A nanobody against a Hyphomicrobiales SH3 domain-containing protein

The starting design is a 115-residue nanobody that sits against its target, an SH3 domain-containing protein from Hyphomicrobiales, using all three CDR loops and part of its framework. Every structure and outcome here is a computed prediction, with no affinity measurements behind it.

Target sequence: MLYVFPPGTSATVIADYARPYPDPIRVRAGEAVVPDAERTRATDFLGWTWCTGPDGRCGWVPNAWMRADADGVMRMIRDFAALEHDVRRGDRAILHFSESGFVFASVRGEAAWIPDAVLELDGGRTGAGESSVRRGG

Starting nanobody: EVQLVESGGGLVQAGESLRLSCAASGSFFKIYYVGWYRQPPGKQREGVAAIAGFGNTNYAESVKGRFAISKANAKNTVYLQMNSLRPEDTAVYYCKVMSVTGDYWGQGTQVTVSS

This is the structural model for those sequences.
């Protein structure tokens, strides 16, 4: 389920991260994608499916952002671009929303995905709500 | 390094509940992604439920509405509440933690649901 951060929520990168896919899937709402069940089962990361888009680009697509149509064709229910950031410890990020262990965030004015594992919310006294970490259960 | 210990498994009748726990010990770290997986007899391991560091949860369709994943940060523990259990939920249940230093698996706890 999508979690939307309060506007202006900031975080600091606490570990280097290099994106694994330099030119991954990018699709618009309504476009068909082709799931790869074997590659999807090869990972233990719930909530994502490996897909090929209409232009041949591949990548991990959030399960919650796609749905099978009446003919069984998997289609996007919203626009999605899988590109991730390259970041280094100390980089600053403005967080927009999170999906299944990844955060869509702006770093240096560009928006892309970053694993939540490499982010630490800037302290609670900076004006980001009462708690910037939602309770997981 | 993180070491994970599952507990709370056992033998129950269909319709009953169990609560599994996954306790992290050793070197403490921020929990980023915790998943529960299960391996039914004679079948491949499959994902059951997961909770991400910012609270997103995901469930296998077969357990949605019956199982709930949660965490207690003060105890470094993640829970799987399993309600309305069915014989097909019979499996060894494992927890898995993802971190920047790698993935860690627990040893597993047996859940057996009799009809």
């Amino acid at each position: 389920m999508l979690y939307v951060f309060p506007p202006g929520t900031s975080a600091t990168v606490i570990a280097d991260y290099a994106r694994p896919y330099p030119d991954p899937i990018r699709v618009r709402a309504g476009e068909a994608v082709v799931p790869d069940a074997e590659r999807t089962r090869a990972t233990d990361f719930l909530g994502w499916t490996w897909c090929t888009g209409p232009d041949g680009r591949c990548g991990w697509v959030p399960n919650a952002w796609m749905r099978a149509d009446a003919d069984g064709v998997m289609r996007m229910i919203r626009d999605f671009a899988a590109l991730e950031h390259d970041v280094r410890r100390g980089d600053r990020a403005i967080l927009h929303f999170s999906e299944s262990g990844f955060v869509f965030a702006s770093v240096r004015g560009e928006a892309a995905w970053i694993p939540d594992a490499v982010l630490e919310l800037d302290g609670g006294r900076t004006g980001a709500g009462e708690s910037s970490v939602r309770r997981g259960g | 390094e993180v070491q994970l210990v599952e507990s709370g498994g056992g033998l129950v009748q269909a319709g009953e509940s169990l609560r599994l726990s996954c306790a992290a010990s050793g070197s403490f770290f921020k929990i980023y992604y915790v998943g529960w997986y299960r391996q039914p007899p004679g079948k491949q391991r499959e994902g059951v439920a997961a909770i991400a560091g910012f609270g997103n949860t995901n469930y296998a369709e077969s357990v949605k509405g019956r199982f709930a994943i949660s965490k207690a940060n003060a105890k470094n523990t993640v829970y799987l509440q399993m309600n309305s259990l069915r014989p097909e939920d019979t499996a060894v249940y494992y927890c898995k933690v993802m971190s920047v230093t790698g993935d860690y698996w627990g040893q597993g706890t047996q859940v057996t649901v009799s009809s």

Numbering runs sequentially along each chain rather than following an antibody scheme. Edits are always to the binder.

The target's D44 forms salt bridges with binder R45 and K96, and also contacts Y37, M98 and W105. Further along that target loop, F45, L46 and G47 meet binder Y33, A50 and N58. In CDR2, N56 and N58 hydrogen-bond to target S98 and S100 respectively, while F54 lies against target F5, V103, D116 and L121. Binder Y32 and V100 rest on target A117, and binder K30 hydrogen-bonds to the backbone of target L119.

Each variant is made from the running best, initially this design, and compared with it.

1. Where does the N58E+S99T variant land relative to the running best? Far below it in predicted binding. In CDR2, N58 lies against target L46 and G47 and hydrogen-bonds to target S100, while S99 in CDR3 has no lasting contact. The variant has no reliable pose. A longer, charged glutamate may fit poorly beside leucine, but the edits are not separated.

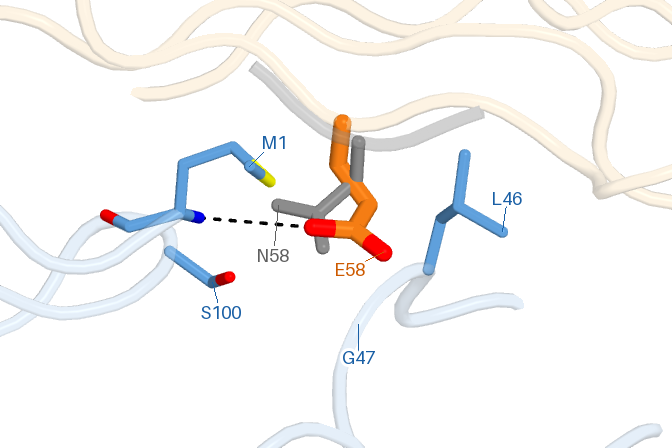
N58E near target L46, G47 and S100, with the old side chain gray, the new one orange and target residues blue. Each close-up shows one of several predicted models, with close polar atoms joined by dashes; a bond that most other predictions lack is treated as absent in the text.

2. What consequence does N58D+M98A have for binding? It is predicted to become much weaker. Aspartate replaces the neutral amide at 58 with a charge, and alanine removes most of the CDR3 side chain that covers target D44 and F45. Either could matter, and the variant cannot be placed with confidence.

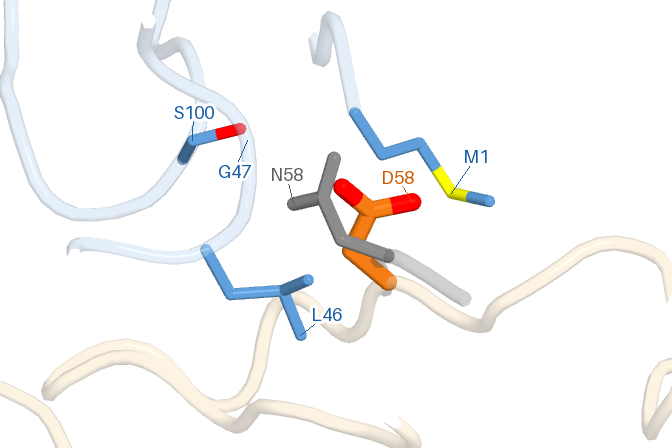
N58D near target L46, G47 and S100.

3. True or false: Y33F+K96R strengthens predicted binding. False; it gets much weaker. Y33 in CDR1 rests on target F45 and hydrogen-bonds to the backbone of L46, and phenylalanine keeps the ring without its hydroxyl. Arginine keeps the charge that K96 in CDR3 offers target D44, but is bulkier. Both edits look mild, yet no dependable pose emerges.

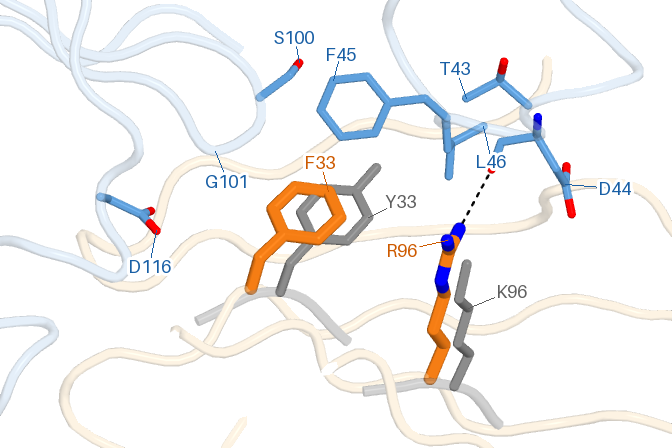
Y33F and K96R near target D44, F45 and L46.

4. Where does N58D alone land relative to the running best? Below it in predicted binding, with an uncertain pose. Aspartate is nearly the shape of asparagine, so the likely cost is its charge beside target L46 or the loss of an amide that can donate a hydrogen bond to target S100. The drop is smaller than in variant 2, suggesting that M98A adds harm there.

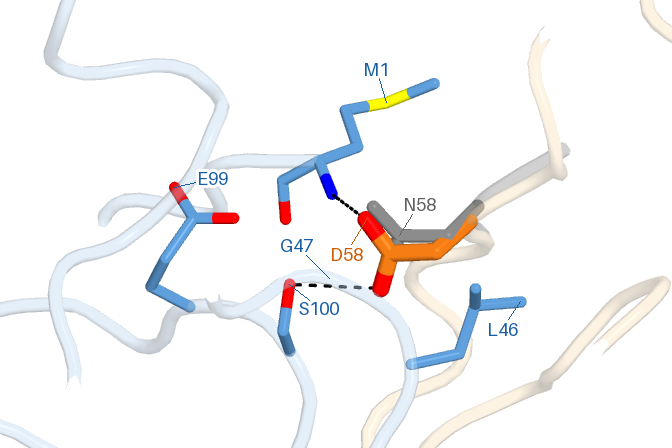
N58D near target L46, G47, E99 and S100.

5. What does Y33T+G55F do to binding? Modelled binding becomes much weaker, and the binder finds no convincing placement. Threonine lacks the ring that Y33 lays on target F45. G55 in CDR2 only grazes target R134, and phenylalanine there adds bulk and restricts the backbone. Either edit could be responsible.

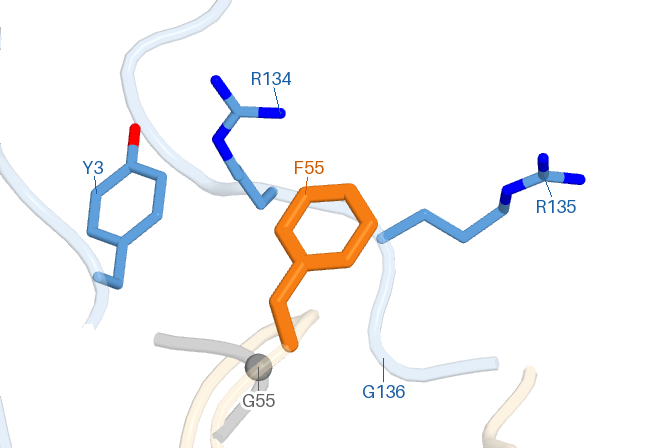
G55F, laid onto the earlier pose, near target Y3, R134, R135 and G136.

6. True or false: Y32L+N58Q strengthens predicted binding. False; it falls sharply. Leucine replaces the CDR1 ring resting on target A117. Glutamine keeps an amide at 58 but extends it by one carbon, which may misalign it with target S100. With two edits and no trustworthy pose, the cause stays open.

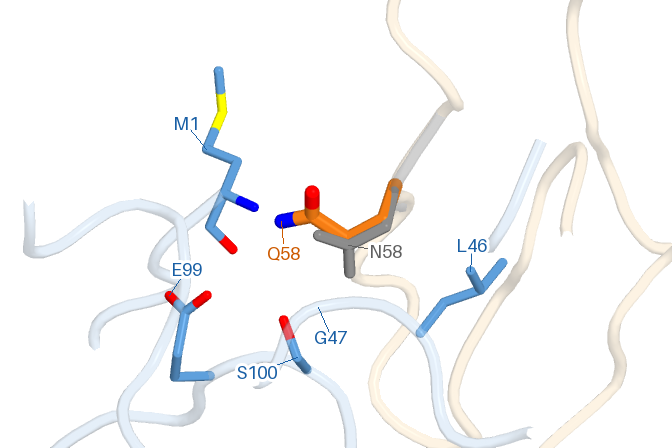
N58Q, laid onto the earlier pose, near target L46, G47 and S100.

7. Where does Y33F+K96P land relative to the running best? Far below it in computed binding. Position 33 again loses its hydroxyl, while proline cannot form the salt bridge to target D44 and constrains the base of CDR3. The pose is unresolved. Sharing Y33F with variant 3 makes that edit suspect, but both variants also alter K96.

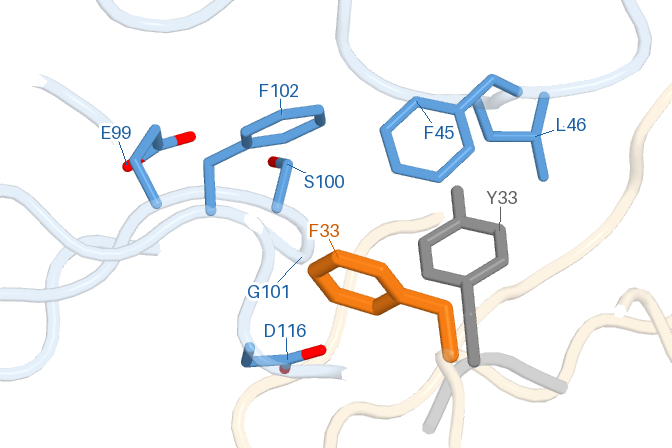
Y33F, laid onto the earlier pose, near target F45, L46 and S100.

8. What consequence does A52R have for binding? It is expected to become much weaker. A52 in CDR2 lightly touches target S100, G101 and D116. Arginine might in principle pair with D116, but no reliable complex is found. The space probably cannot hold such a long side chain.

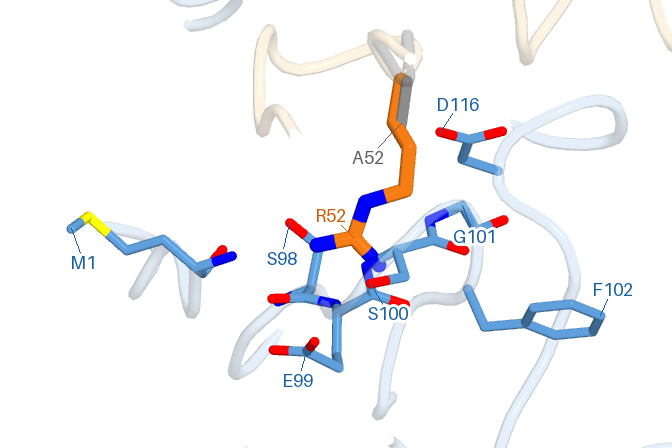
A52R, laid onto the earlier pose, near target S100, G101 and D116.

9. True or false: Y33F+N58L strengthens predicted binding. False; it gets much weaker, again without a settled pose. Leucine could suit the neighbouring target L46, but its side chain cannot hydrogen-bond to target S100 as N58 does. Position 33 loses its polar group too, and the two effects cannot be told apart.

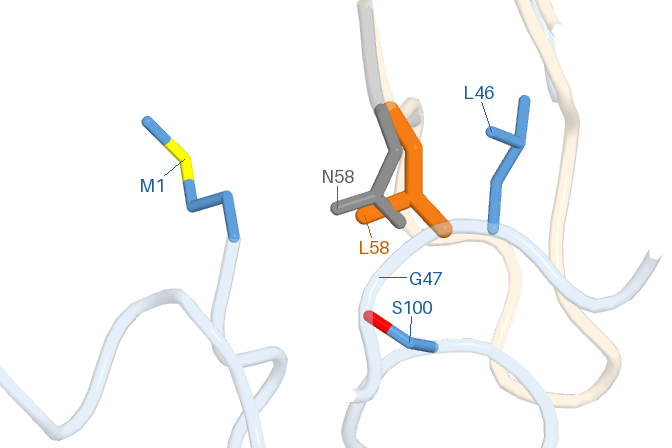
N58L, laid onto the earlier pose, near target L46, G47 and S100.

10. Where does Y32H+G53H+T57I land relative to the running best? Above it in predicted binding, so all three edits carry forward. In CDR2, H53 keeps glycine's backbone hydrogen bond to target D116, adds one to that residue's backbone and packs against it. Binder F54 gains a backbone hydrogen bond to D116 and contact with target L119. H32 only brushes target A117, and I57, like threonine, scarcely meets target M1. A closer fit around D116 is a plausible explanation, though no edit is isolated.

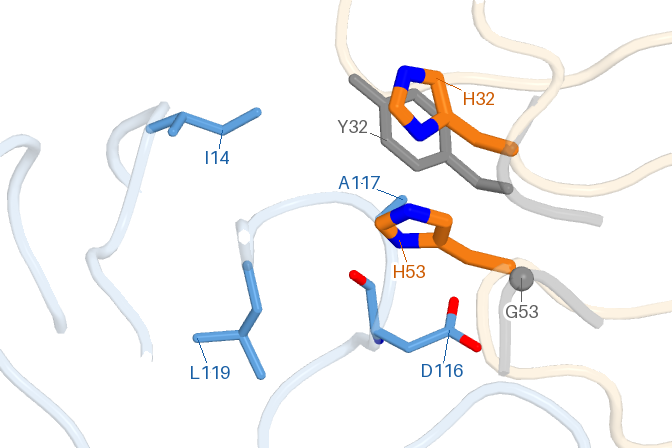
G53H and Y32H near target D116, A117 and L119.

11. What does Y33V+N56K+I57L do to binding? Predicted binding becomes much weaker, with no credible pose. Valine removes the ring over target F45. N56 in CDR2 now hydrogen-bonds to target S98 and the backbones of M1 and S100, an arrangement that a long lysine may be unable to copy. Position 57 has little contact to lose, but blame cannot be assigned.

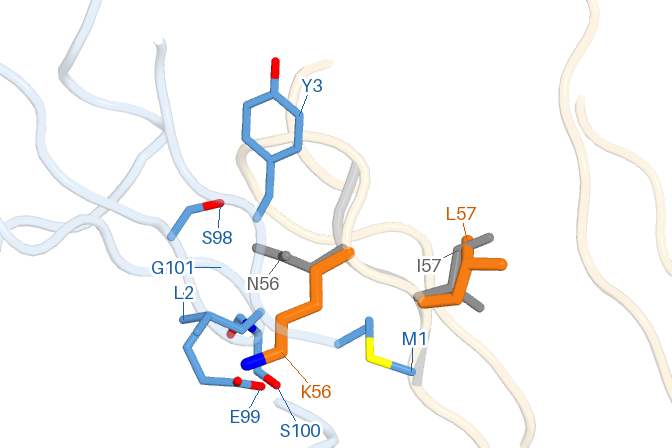
N56K and I57L, laid onto the earlier pose, near target M1, S98, E99 and S100.

12. True or false: M98R strengthens predicted binding. False; it gets weaker. Methionine lies against target D44 and F45, whereas arginine rests on target A117 and makes no salt bridge with D44. Binder Y33 also loses its hydrogen bond to the backbone of target L46. In this setting, the new contact apparently fails to repay those lost.

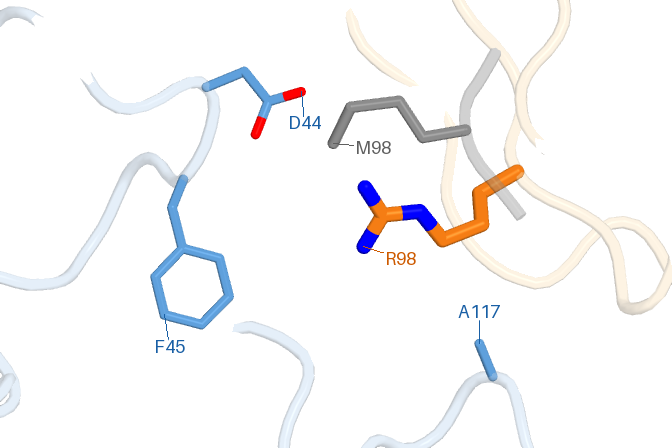
M98R near target D44, F45 and A117.

13. Where does K30I+A52S land relative to the running best? Above it in modelled binding, and both edits are kept. In CDR1, K30 has by now formed a salt bridge with target E120, which isoleucine trades for packing on target A117. S52 hydrogen-bonds to target D116, suggesting that a small polar group fits where arginine does not. The pose shifts, bringing binder H32 against target F102 and P115 and into a hydrogen bond with the backbone of G101. Binder N56 loses its contacts with target M1 and E99, and K96 loses its salt bridge to D44. The gain belongs to the pair.

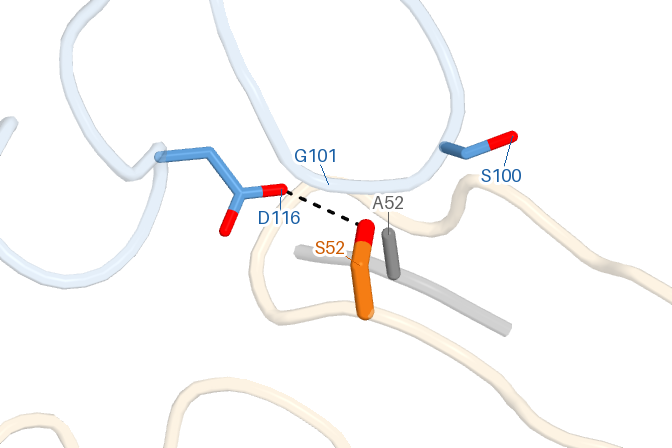
A52S near target S100, G101 and D116.

14. What consequence does Y33I+S52R+N56D have for binding? It is predicted to become much weaker. Isoleucine replaces the ring against target F45 and S100, and arginine displaces the serine bonded to target D116. Aspartate puts a charge where N56 bonds to target S98 and the backbones of S100 and G101. No firm pose results. Crowding at 52 would agree with variant 8, though all three edits may contribute.

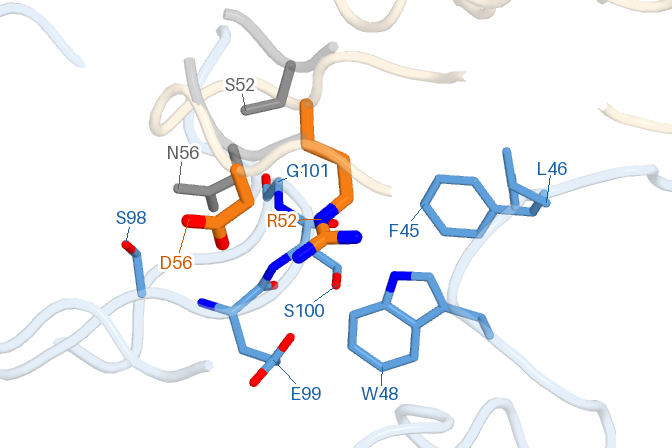
N56D and S52R, laid onto the earlier pose, near target S98, E99, S100 and G101.

15. True or false: V100L strengthens predicted binding. True, and this variant becomes the running best. In the shifted pose, V100 in CDR3 sits on target Y17 and P115. Leucine keeps both contacts and reaches A117 and V118 on a short target helix, so its extra length probably covers this nonpolar patch better. Framework Q44 also gains contact with target R41.

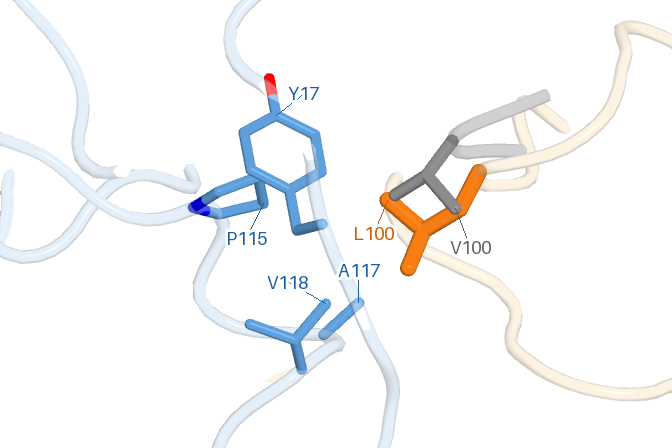
V100L near target Y17, P115, A117 and V118.

16. Where does Y33R land relative to the running best? Far below it in computed binding, with no dependable placement. Y33 packs against target F45 and S100 and hydrogen-bonds to the backbone of L46. Arginine can form hydrogen bonds too, but is flexible and charged. Together with the other replacements here, this suggests a preference for tyrosine's combination of ring and hydroxyl.

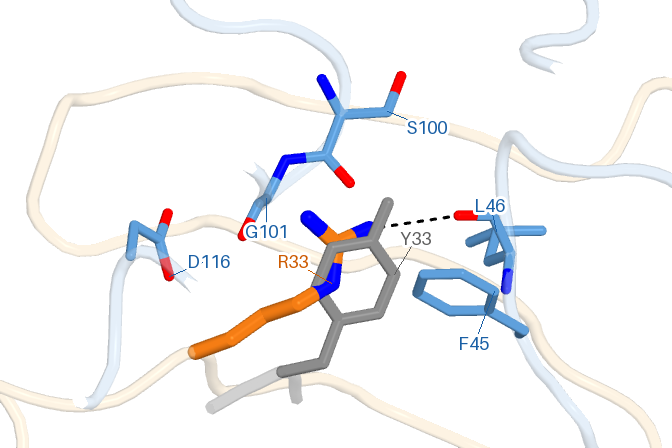
Y33R near target F45, L46 and S100.

17. What does V34M+M98R do to binding? Predicted binding becomes stronger, and both edits are kept. R98 exchanges methionine's contact with target F45 for a hydrogen bond to the backbone of target T43. Binder Y33 switches its hydrogen bond from the backbone of target L46 to that of S100, and N56 packs on target G101. Neither valine nor methionine at CDR1 position 34 has a steady target contact. Since M98R alone loses in variant 12, its value seems to depend on context, perhaps the shifted pose or an indirect effect of M34.

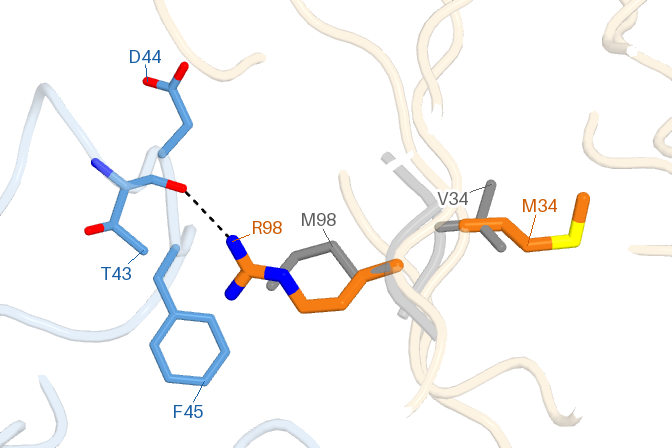
M98R and V34M near target T43, D44 and F45.

The best design overall is variant 17, carrying K30I+Y32H+V34M+A52S+G53H+T57I+M98R+V100L. Its predicted binding is far better than the starting design's, and its interface is modelled with confidence.

Final nanobody: EVQLVESGGGLVQAGESLRLSCAASGSFFIIHYMGWYRQPPGKQREGVAAISHFGNINYAESVKGRFAISKANAKNTVYLQMNSLRPEDTAVYYCKVRSLTGDYWGQGTQVTVSS

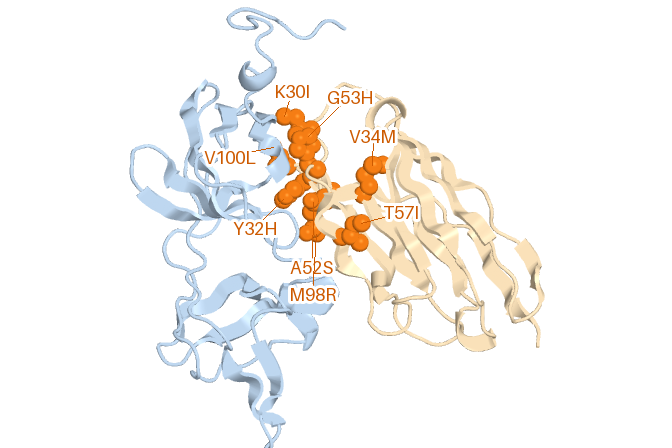
The final complex, with the target pale blue, the binder pale orange and side chains that differ from the start as orange spheres.

What does this target want from a binder? Around target F45 to G47 and S98 to G101, the predictions favor tyrosine at binder position 33 and short, neutral amides at 56 and 58. Every variant replacing one of these fares worse, although only Y33R and N58D are tested alone.

Around target P115 to V118, the predictions favor a small hydrogen-bonding serine at 52, histidines at 32 and 53, and nonpolar side chains at 30 and 100. Of these edits, only V100L is isolated, and in the final model L100 retains just its contact with V118. Binder F54, never varied, supplies an aromatic ring for the patch formed by target F5, V103, L119 and L121.

At target T43 and D44, the final model offers hydrogen-bond donors and positive charge through binder Y37, R45, K96 and R98, with arginine at 98 favored only in the later setting. The predictions argue against bulk at 52, negative charge at 58 and giving up tyrosine at 33.